Q: How can a small protein grip a site that offers exposed backbone and a few nonpolar side chains mixed with charged ones? The target is molybdenum cofactor guanylyltransferase from Nitrobacter hamburgensis, and the minibinder has 78 residues.

Target: MTIEIPPTQGVLLAGGLARRMGGGDKPMRTIGGSTILERVIARLKPQCDGIILNANGDPGRFAMFGLTVVADNVPDFPGPLAGILAALDWTATNRPGVEWVLSAAADCPFLPRDLVMRLHQGRAEEKAQLAVAVSGEQSHPVIGLWHVGLREELRRALVKDDIRKIDRWTACYRLAAVSWPTEPLDPFFNANTVEDIAEAERLAALDGG

Starting binder: SDDETPEERERRQERRLPELEREMDELTARVVREKAKDPAARVREIEPPWVEADPRGNLTLSRYIKLENGYIVLTIVS

Modelled complex:
């Protein structure tokens, strides 16, 4: 099977990760010899035409990962939509000819290798404007495919209408929900707590298999 | 098939994987040749393939082919 994927800029949303990392050692924790963020980057990099990291505050704390760090450009409206807007604005300015942004959470170490392809495929098949990831019965709206041409509509939704939740914003559009199985592992597992790290070590053995 | 031991499954996969790799190389070569017809769609980079197995141990081999504008996903299912 052969599928062509249009140019797609990646963004890793680290706002929640940065807050949870607040001076702790979670970013340095490893799964199979790599930090969680390194693993996320390795999974997403082949599927995207570049990756940026959305984070506020001192970008130097992410310097070891070699990514361009982009802060929110609407700082009074915190939340994942502000990070997506920052990525859409950055892409419109810095990547002419790239019309698509793929967002993902910075704490998902097992992202599917076919993530971007299947999101585009599902969007096209359903004649949708946008796409988001699902596993089992769980929607993951932070993991989605966004068109650069929607950035002014998103800005208005954030600034004028105070819409901070992704599912409230996407309700305005035709949205494809693209599903992955949760066996042998949930590809959208988040590694947030000490217990999550222990589980991630177990799951890494299945993912490497 | 349902009576396959783990050792038999591993041997089957070891025999099958080189066949899938050859099929992937042939498919990759065809794609490169077709894309060479359009300078705007030329291949920039060919990523190493990855393998996945279903619960029954059947293999799928996939690869990214990076283009000047976007990429292609190739998939071979056993």
């Amino acid at each position: 099977m052969t599928i062509e994927i249009p140019p797609t800029q990646g963004v890793l949303l680290a706002g929640g990760l940065a807050r949870r990392m607040g001076g702790g050692d979670k970013p340095m924790r490893t799964i199979g010899g790599s930090t969680i963020l390194e693993r996320v980057i390795a999974r997403l990099k082949p599927q995207c035409d570049g990756i940026i990291l959305n984070a506020n505050g001192d970008p130097g704390r992410f310097a070891m990962f070699g990514l361009t760090v982009v802060a929110d450009n609407v700082p009074d409206f915190p939340g994942p939509l502000a990070g997506i807007l920052a990525a859409l604005d950055w892409t419109a300015t810095n990547r002419p000819g790239v019309e698509w942004v793929l967002s993902a959470a910075a704490d998902c170490p097992f992202l599917p290798r076919d993530l971007v392809m299947r999101l585009h495929q599902g969007r096209a098949e359903e004649k949708a404007q946008l796409a988001v990831a699902v596993s089992g019965e769980q929607s993951h709206p932070v993991i989605g495919l966004w068109h650069v041409g929607l950035r002014e509509e998103l800005r208005r939704a954030l600034v004028k209408d105070d819409i901070r939740k992704i599912d409230r914003w996407t309700a305005c559009y035709r949205l494809a929900a693209v599903s992955w199985p949760t066996e042998p592992l949930d590809p959208f597992f988040n590694a947030n707590t000490v217990e999550d790290i222990a589980e991630a070590e177990r799951l890494a053995a299945l993912d490497g298999g | 098939s349902d009576d396959e031991t783990p050792e038999e499954r591993e041997r089957r996969q070891e025999r099958r994987l080189p066949e899938l790799e050859r099929e992937m190389d042939e498919l990759t070569a065809r794609v490169v040749r077709e894309k060479a017809k359009d300078p705007a769609a030329r291949v920039r980079e060919i990523e190493p393939p990855w393998v996945e197995a279903d619960p029954r141990g059947n293999l799928t081999l996939s690869r990214y082919i990076k283009l000047e504008n976007g990429y292609i996903v190739l998939t071979i299912v056993s």

A: It has to make up for the hydrogen bonds that polar groups lose with water. The starting binder lays its fourth strand along the target's N-terminal strand: binder Y71, V73 and T75 pair with the backbone of target I5, I3 and M1. All structures and outcomes here are computed rather than measured, and real binding may differ.

Q: Take the binder mutations K to V at position 66, Y to D at 71 and T to Y at 75. Is that a stronger or weaker binder than the start?

A: Much weaker, as predicted. Binder K66, in strand 3, rests against target P46 and hydrogen-bonds to the C48 backbone, while binder Y71 covers target I5 and Q47. The variant has no reliable placement. Aspartate may suit that partly nonpolar spot badly, but no mutation is isolated.

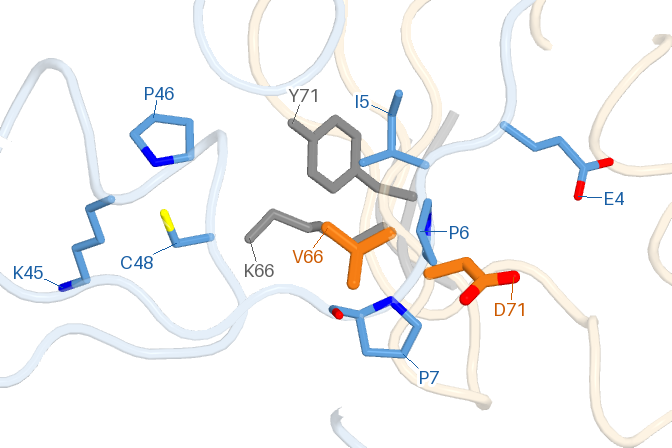
Y to D at 71 and K to V at 66, overlaid on the earlier pose near target I5, P46 and C48, with old side chains gray, new ones orange and target residues blue. In every panel, a dashed line is a polar contact in that particular model; the text goes by what most predictions agree on, which may be fewer bonds.

Q: Do K to M at position 66 and G to Y at 70 make the binder stickier?

A: No, it is predicted to be far less sticky, with an uncertain position on the target. Methionine lacks lysine's hydrogen-bonding amine. Binder G70, in strand 4, only grazes target I5, P6, P7 and D49, but a tyrosine might crowd them.

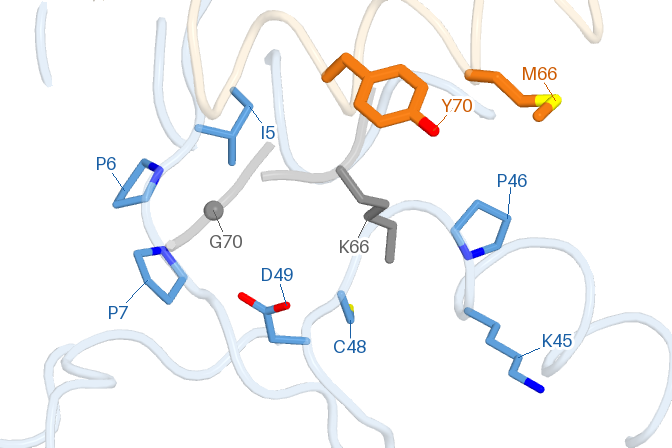
K to M at 66 and G to Y at 70, overlaid on the earlier pose near target P7, P46 and D49.

Q: Is the design with K to F at position 66 and L to F at 74 a poorer binder?

A: Yes, far poorer in the prediction, and it cannot be placed with confidence. Binder L74 originally leans on target T2. Every replacement of binder K66 so far removes its amine, a plausible shared cause, though each comes with other mutations.

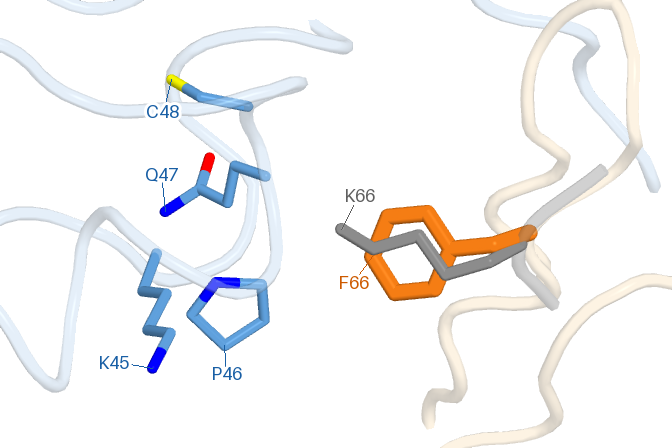
K to F at 66, overlaid on the earlier pose beside target P46 and C48.

Q: Tell me whether W to D at position 50 and N to I at 69 affect binding.

A: They seem to: predicted binding weakens greatly, leaving no trustworthy pose. Binder W50, in strand 2, lies against target R113, and binder loop residue N69 brushes target P7. Aspartate could attract arginine, but may be a poor substitute for a broad ring.

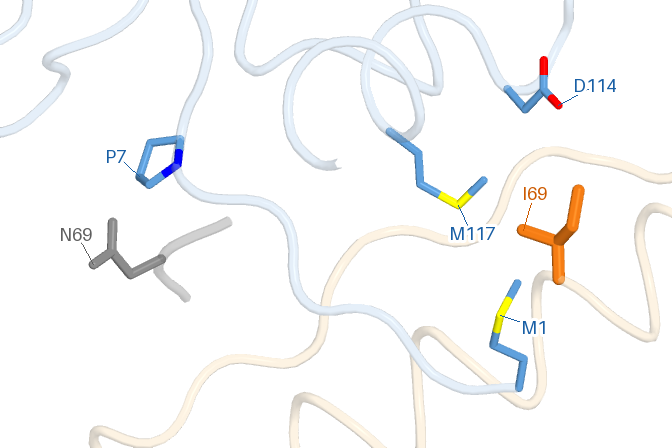
N to I at 69, overlaid on the earlier pose with target P7, D114 and M117.

Q: Verdict on Y to N at position 64 with I to V at 72?

A: Predicted to be highly detrimental, so the start remains the running best. Binder Y64, in strand 3, covers target P46 and Q47 and hydrogen-bonds to the R113 backbone; binder I72 touches target E4. The new geometry is unresolved, but asparagine is probably too short to do tyrosine's work.

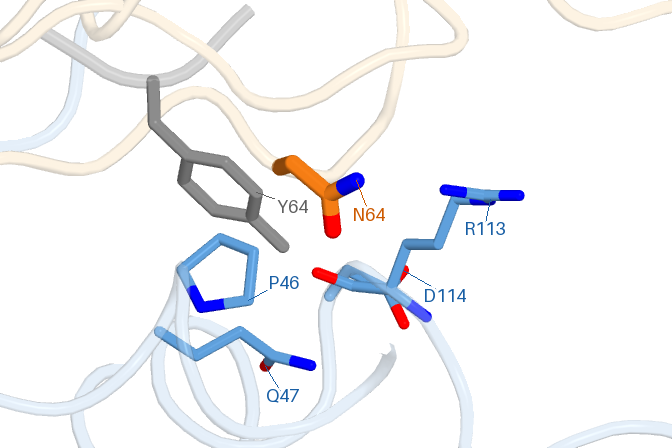
Y to N at 64, overlaid on the earlier pose near target P46, Q47 and R113.

Q: Which describes L to N at position 67 with I to T at 72, stronger or weaker?

A: Stronger, by prediction, and it becomes the running best. Binder T72 keeps the contact with target E4, adds a hydrogen bond to it and reaches target T2. A hydroxyl plausibly suits glutamate better than hydrocarbon does. Binder N67, in strand 3, skims that glutamate where leucine has no steady contact, and may also contribute.

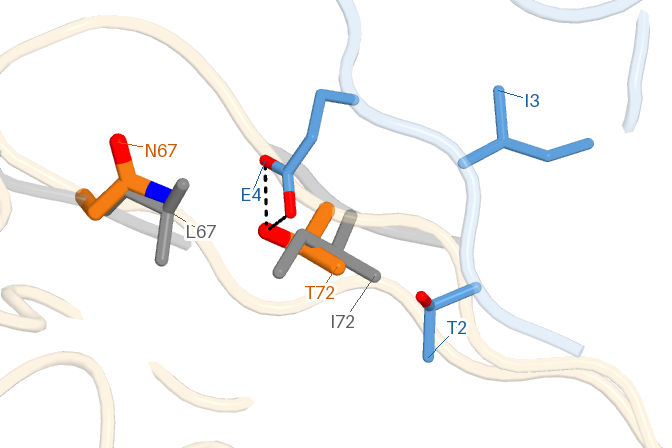
I to T at 72 and L to N at 67, beside target T2, I3 and E4.

Q: Do E to L at position 47 and Y to R at 64 make it stickier?

A: No, the expectation is far less sticky, with no dependable pose. Binder E47, in a loop, rests on target P46, and binder Y64 by now also hydrogen-bonds to target Q47. Arginine gives up the ring and may be repelled by target R113.

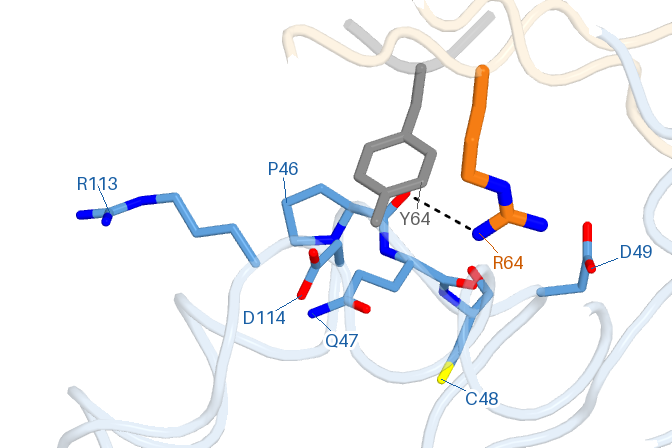
Y to R at 64, near target P46, Q47 and R113.

Q: Is it a poorer binder with R to E at position 44, N to L at 67 and V to I at 73?

A: Yes, it is modelled as much poorer, and its placement is unclear. Binder R44, in strand 1, forms a salt bridge with target D49, which glutamate would probably repel. Undoing binder N67 or enlarging binder V73, which meets target M117, could matter too.

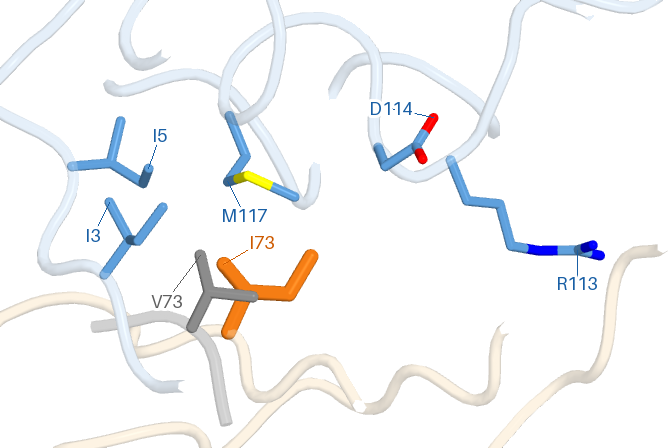
V to I at 73, near target I3, I5 and M117.

Q: Tell me whether Y to M at position 71 and V to L at 73 affect binding.

A: They seem to: predicted binding improves greatly, and both carry forward. The backbone pairing holds. Binder M71 keeps target I5 and Q47 and gains C48, giving up tyrosine's contact with target V116 and its bond to the Q47 backbone. Binder L73 still meets target M117. Binder Y64 gains target I5 but loses its hydrogen bond to Q47. Better nonpolar fit may outweigh the lost bonds.

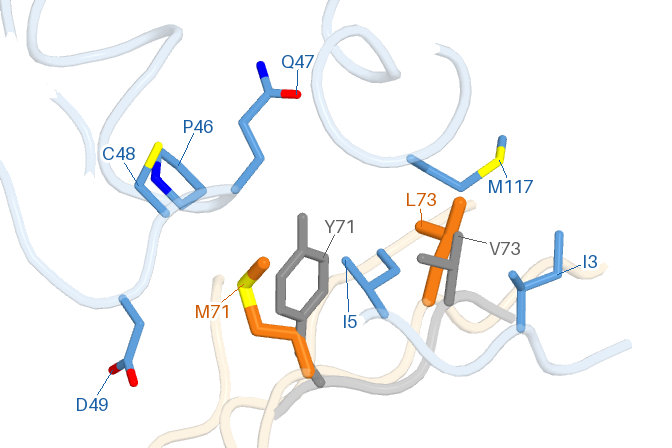
Y to M at 71 and V to L at 73, among target I5, Q47, C48 and M117.

Q: Verdict on M to Y at position 71 with I to F at 76?

A: Detrimental, in the prediction. Tyrosine regains its bond to the target's Q47 backbone and touches T8, but loses C48. Neither residue at binder position 76, in strand 4, makes steady contact, which suggests that flexible methionine is the better fit at 71.

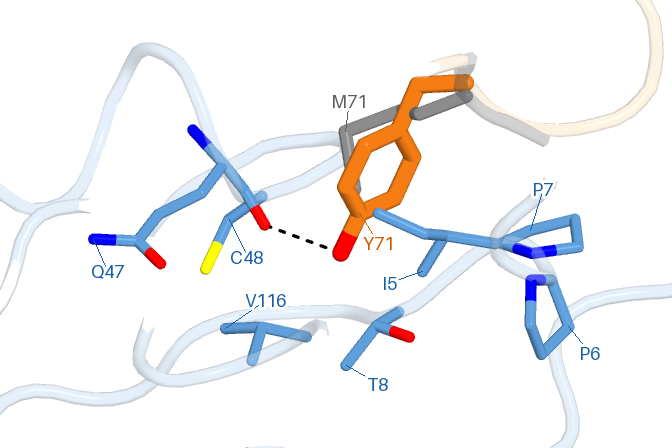
M to Y at 71, near target I5, T8, Q47 and C48.

Q: Stronger or weaker with M to V at position 71 and T to D at 72?

A: Much weaker, as computed. Short binder V71 holds target I5 but no longer reaches Q47 or C48. Binder D72 trades the hydrogen bond to target E4 for a nearby like charge, probably a repulsive one. Binder L74 also loses target T2.

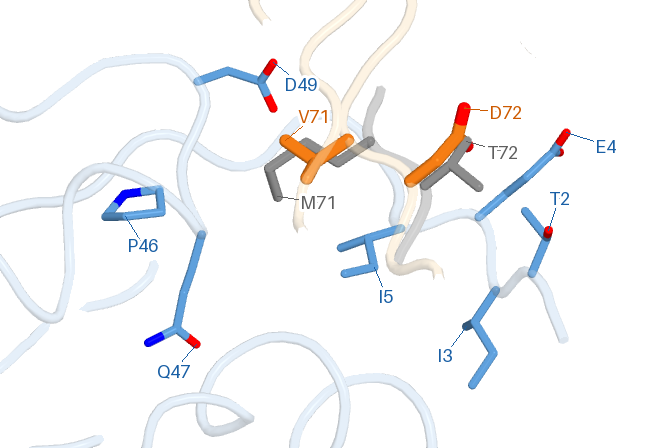
M to V at 71 and T to D at 72, near target E4, I5 and Q47.

Q: Do M to R at position 71 and T to V at 72 make it stickier?

A: No, it is expected to be much less sticky. Binder R71 gains a salt bridge with target D49 and hydrogen bonds to the P46 and C48 backbones. However, binder R44 loses its own bridge to D49, and binder K66 its bonds to the target's K45 and C48 backbones, so arginine seems to displace its neighbours. Binder V72 also lacks the hydroxyl that bonds to target E4.

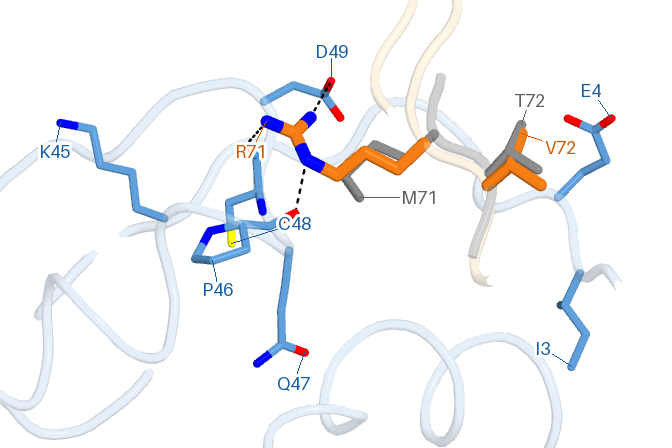
M to R at 71 and T to V at 72, near target E4, P46, C48 and D49.

Q: Is it a poorer binder with L to V at position 73, T to A at 75 and I to F at 76?

A: No, it is predicted to bind better and becomes the running best. The strand pairing shifts by one residue: binder T72, L74 and F76 now pair with target I5, I3 and M1. Binder F76 lies against target M1 and I3, and binder L74 takes over target M117. Binder V73 moves to target T2, while binder A75 makes only faint contact. Binder M71 leaves target Q47 and C48 to lie along E4 through P7. The new ring may stabilise this register, though it makes no steady contact in the earlier design containing it.

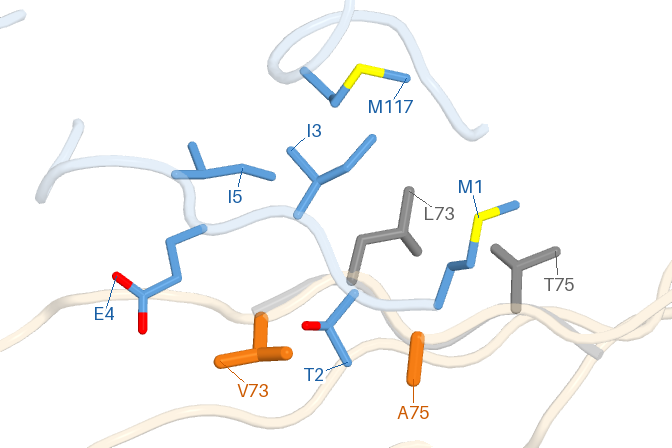
L to V at 73 and T to A at 75, with target M1 through I5 and M117.

Q: Tell me whether E to F at position 47 and M to R at 71 affect binding.

A: Apparently so: modelled binding weakens sharply, with no convincing pose. Arginine puts charge where binder M71 covers target I5 and two prolines, and phenylalanine may fit badly against target P46. Either could be responsible.

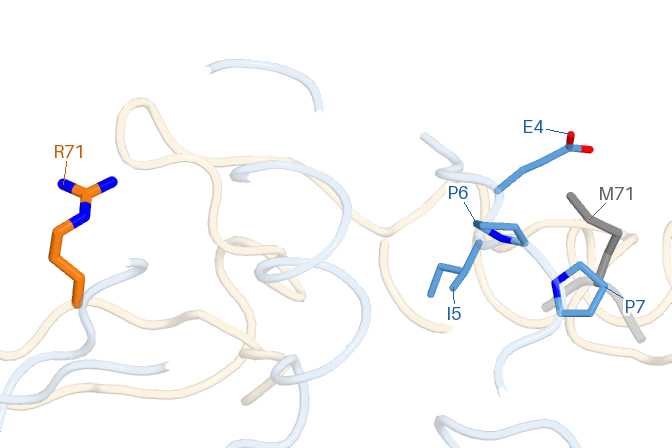
M to R at 71, overlaid on the earlier pose beside target E4 through P7.

Q: Verdict on E to Q at position 47, W to D at 50 and N to F at 69?

A: Strongly detrimental, by prediction. The original residues sit by target P46, R113 and P7, respectively, and the new contacts are too uncertain to read. Losing the tryptophan ring is again a suspect, and again is not isolated.

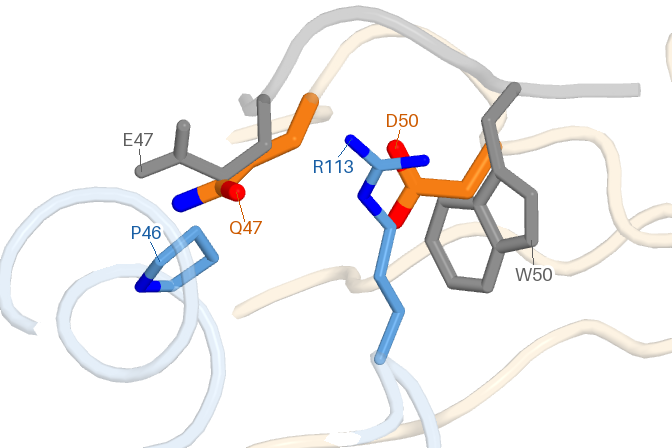
W to D at 50 and E to Q at 47, near target R113 and P46.

Q: Stronger or weaker with E to D at position 47 and A to S at 75?

A: Far weaker, as predicted. Binder D47 still touches target P46. Binder S75 pairs with target M1, and binder M71 returns to pairing with target I5, regaining Q47 but losing E4, P6 and P7. Binder Y64 also recovers its bond to target Q47. The strand appears to slip back, though the contacts alone don't explain so large a drop.

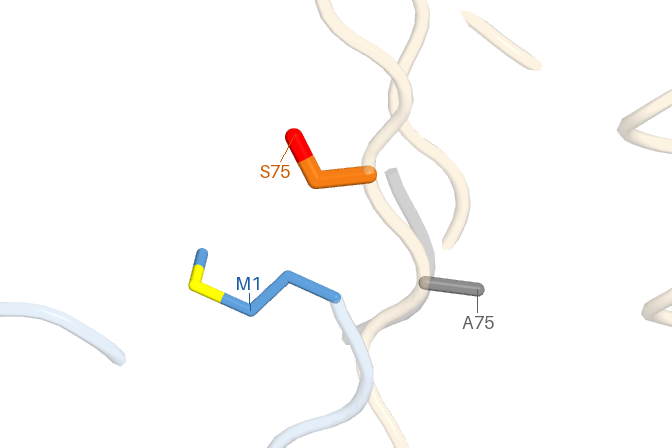
A to S at 75 beside target M1, with the old binder overlaid on the new pose.

Q: Which design is best overall?

A: The one with the shifted strand, predicted to bind far better than the start, with a confidently modelled interface. It carries N67, M71, T72, A75 and F76, with position 73 back at valine.

Its sequence: SDDETPEERERRQERRLPELEREMDELTARVVREKAKDPAARVREIEPPWVEADPRGNLTLSRYIKNENGMTVLAFVS

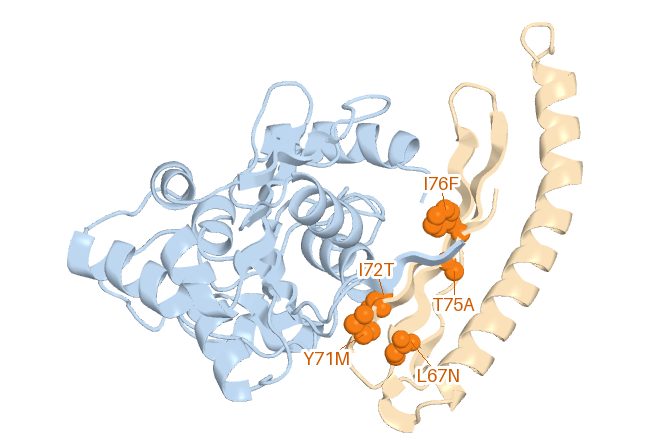
The final complex, with the target pale blue, the binder pale orange and side chains that differ from the start as orange spheres.

Q: What does this target want from a binder?

A: The predictions favor a strand that pairs with the target's N-terminus through binder positions 72, 74 and 76. They favor threonine at 72, leucine at 74 against target M117, phenylalanine at 76 over target M1 and I3, and flexible, uncharged methionine at 71.

Around that strand, they favor keeping the binder's aromatic W50 and Y64 against target R113 and P46, and binder K66 donating hydrogen bonds to target backbone. Positive binder K35 and R44 face target E4 and D49. Because the mutations come in groups, these individual roles are inferences.

The predictions disfavor designs that remove those rings or K66, put acids beside the target's acids, or place a charge at binder position 71, even when it brings new contacts.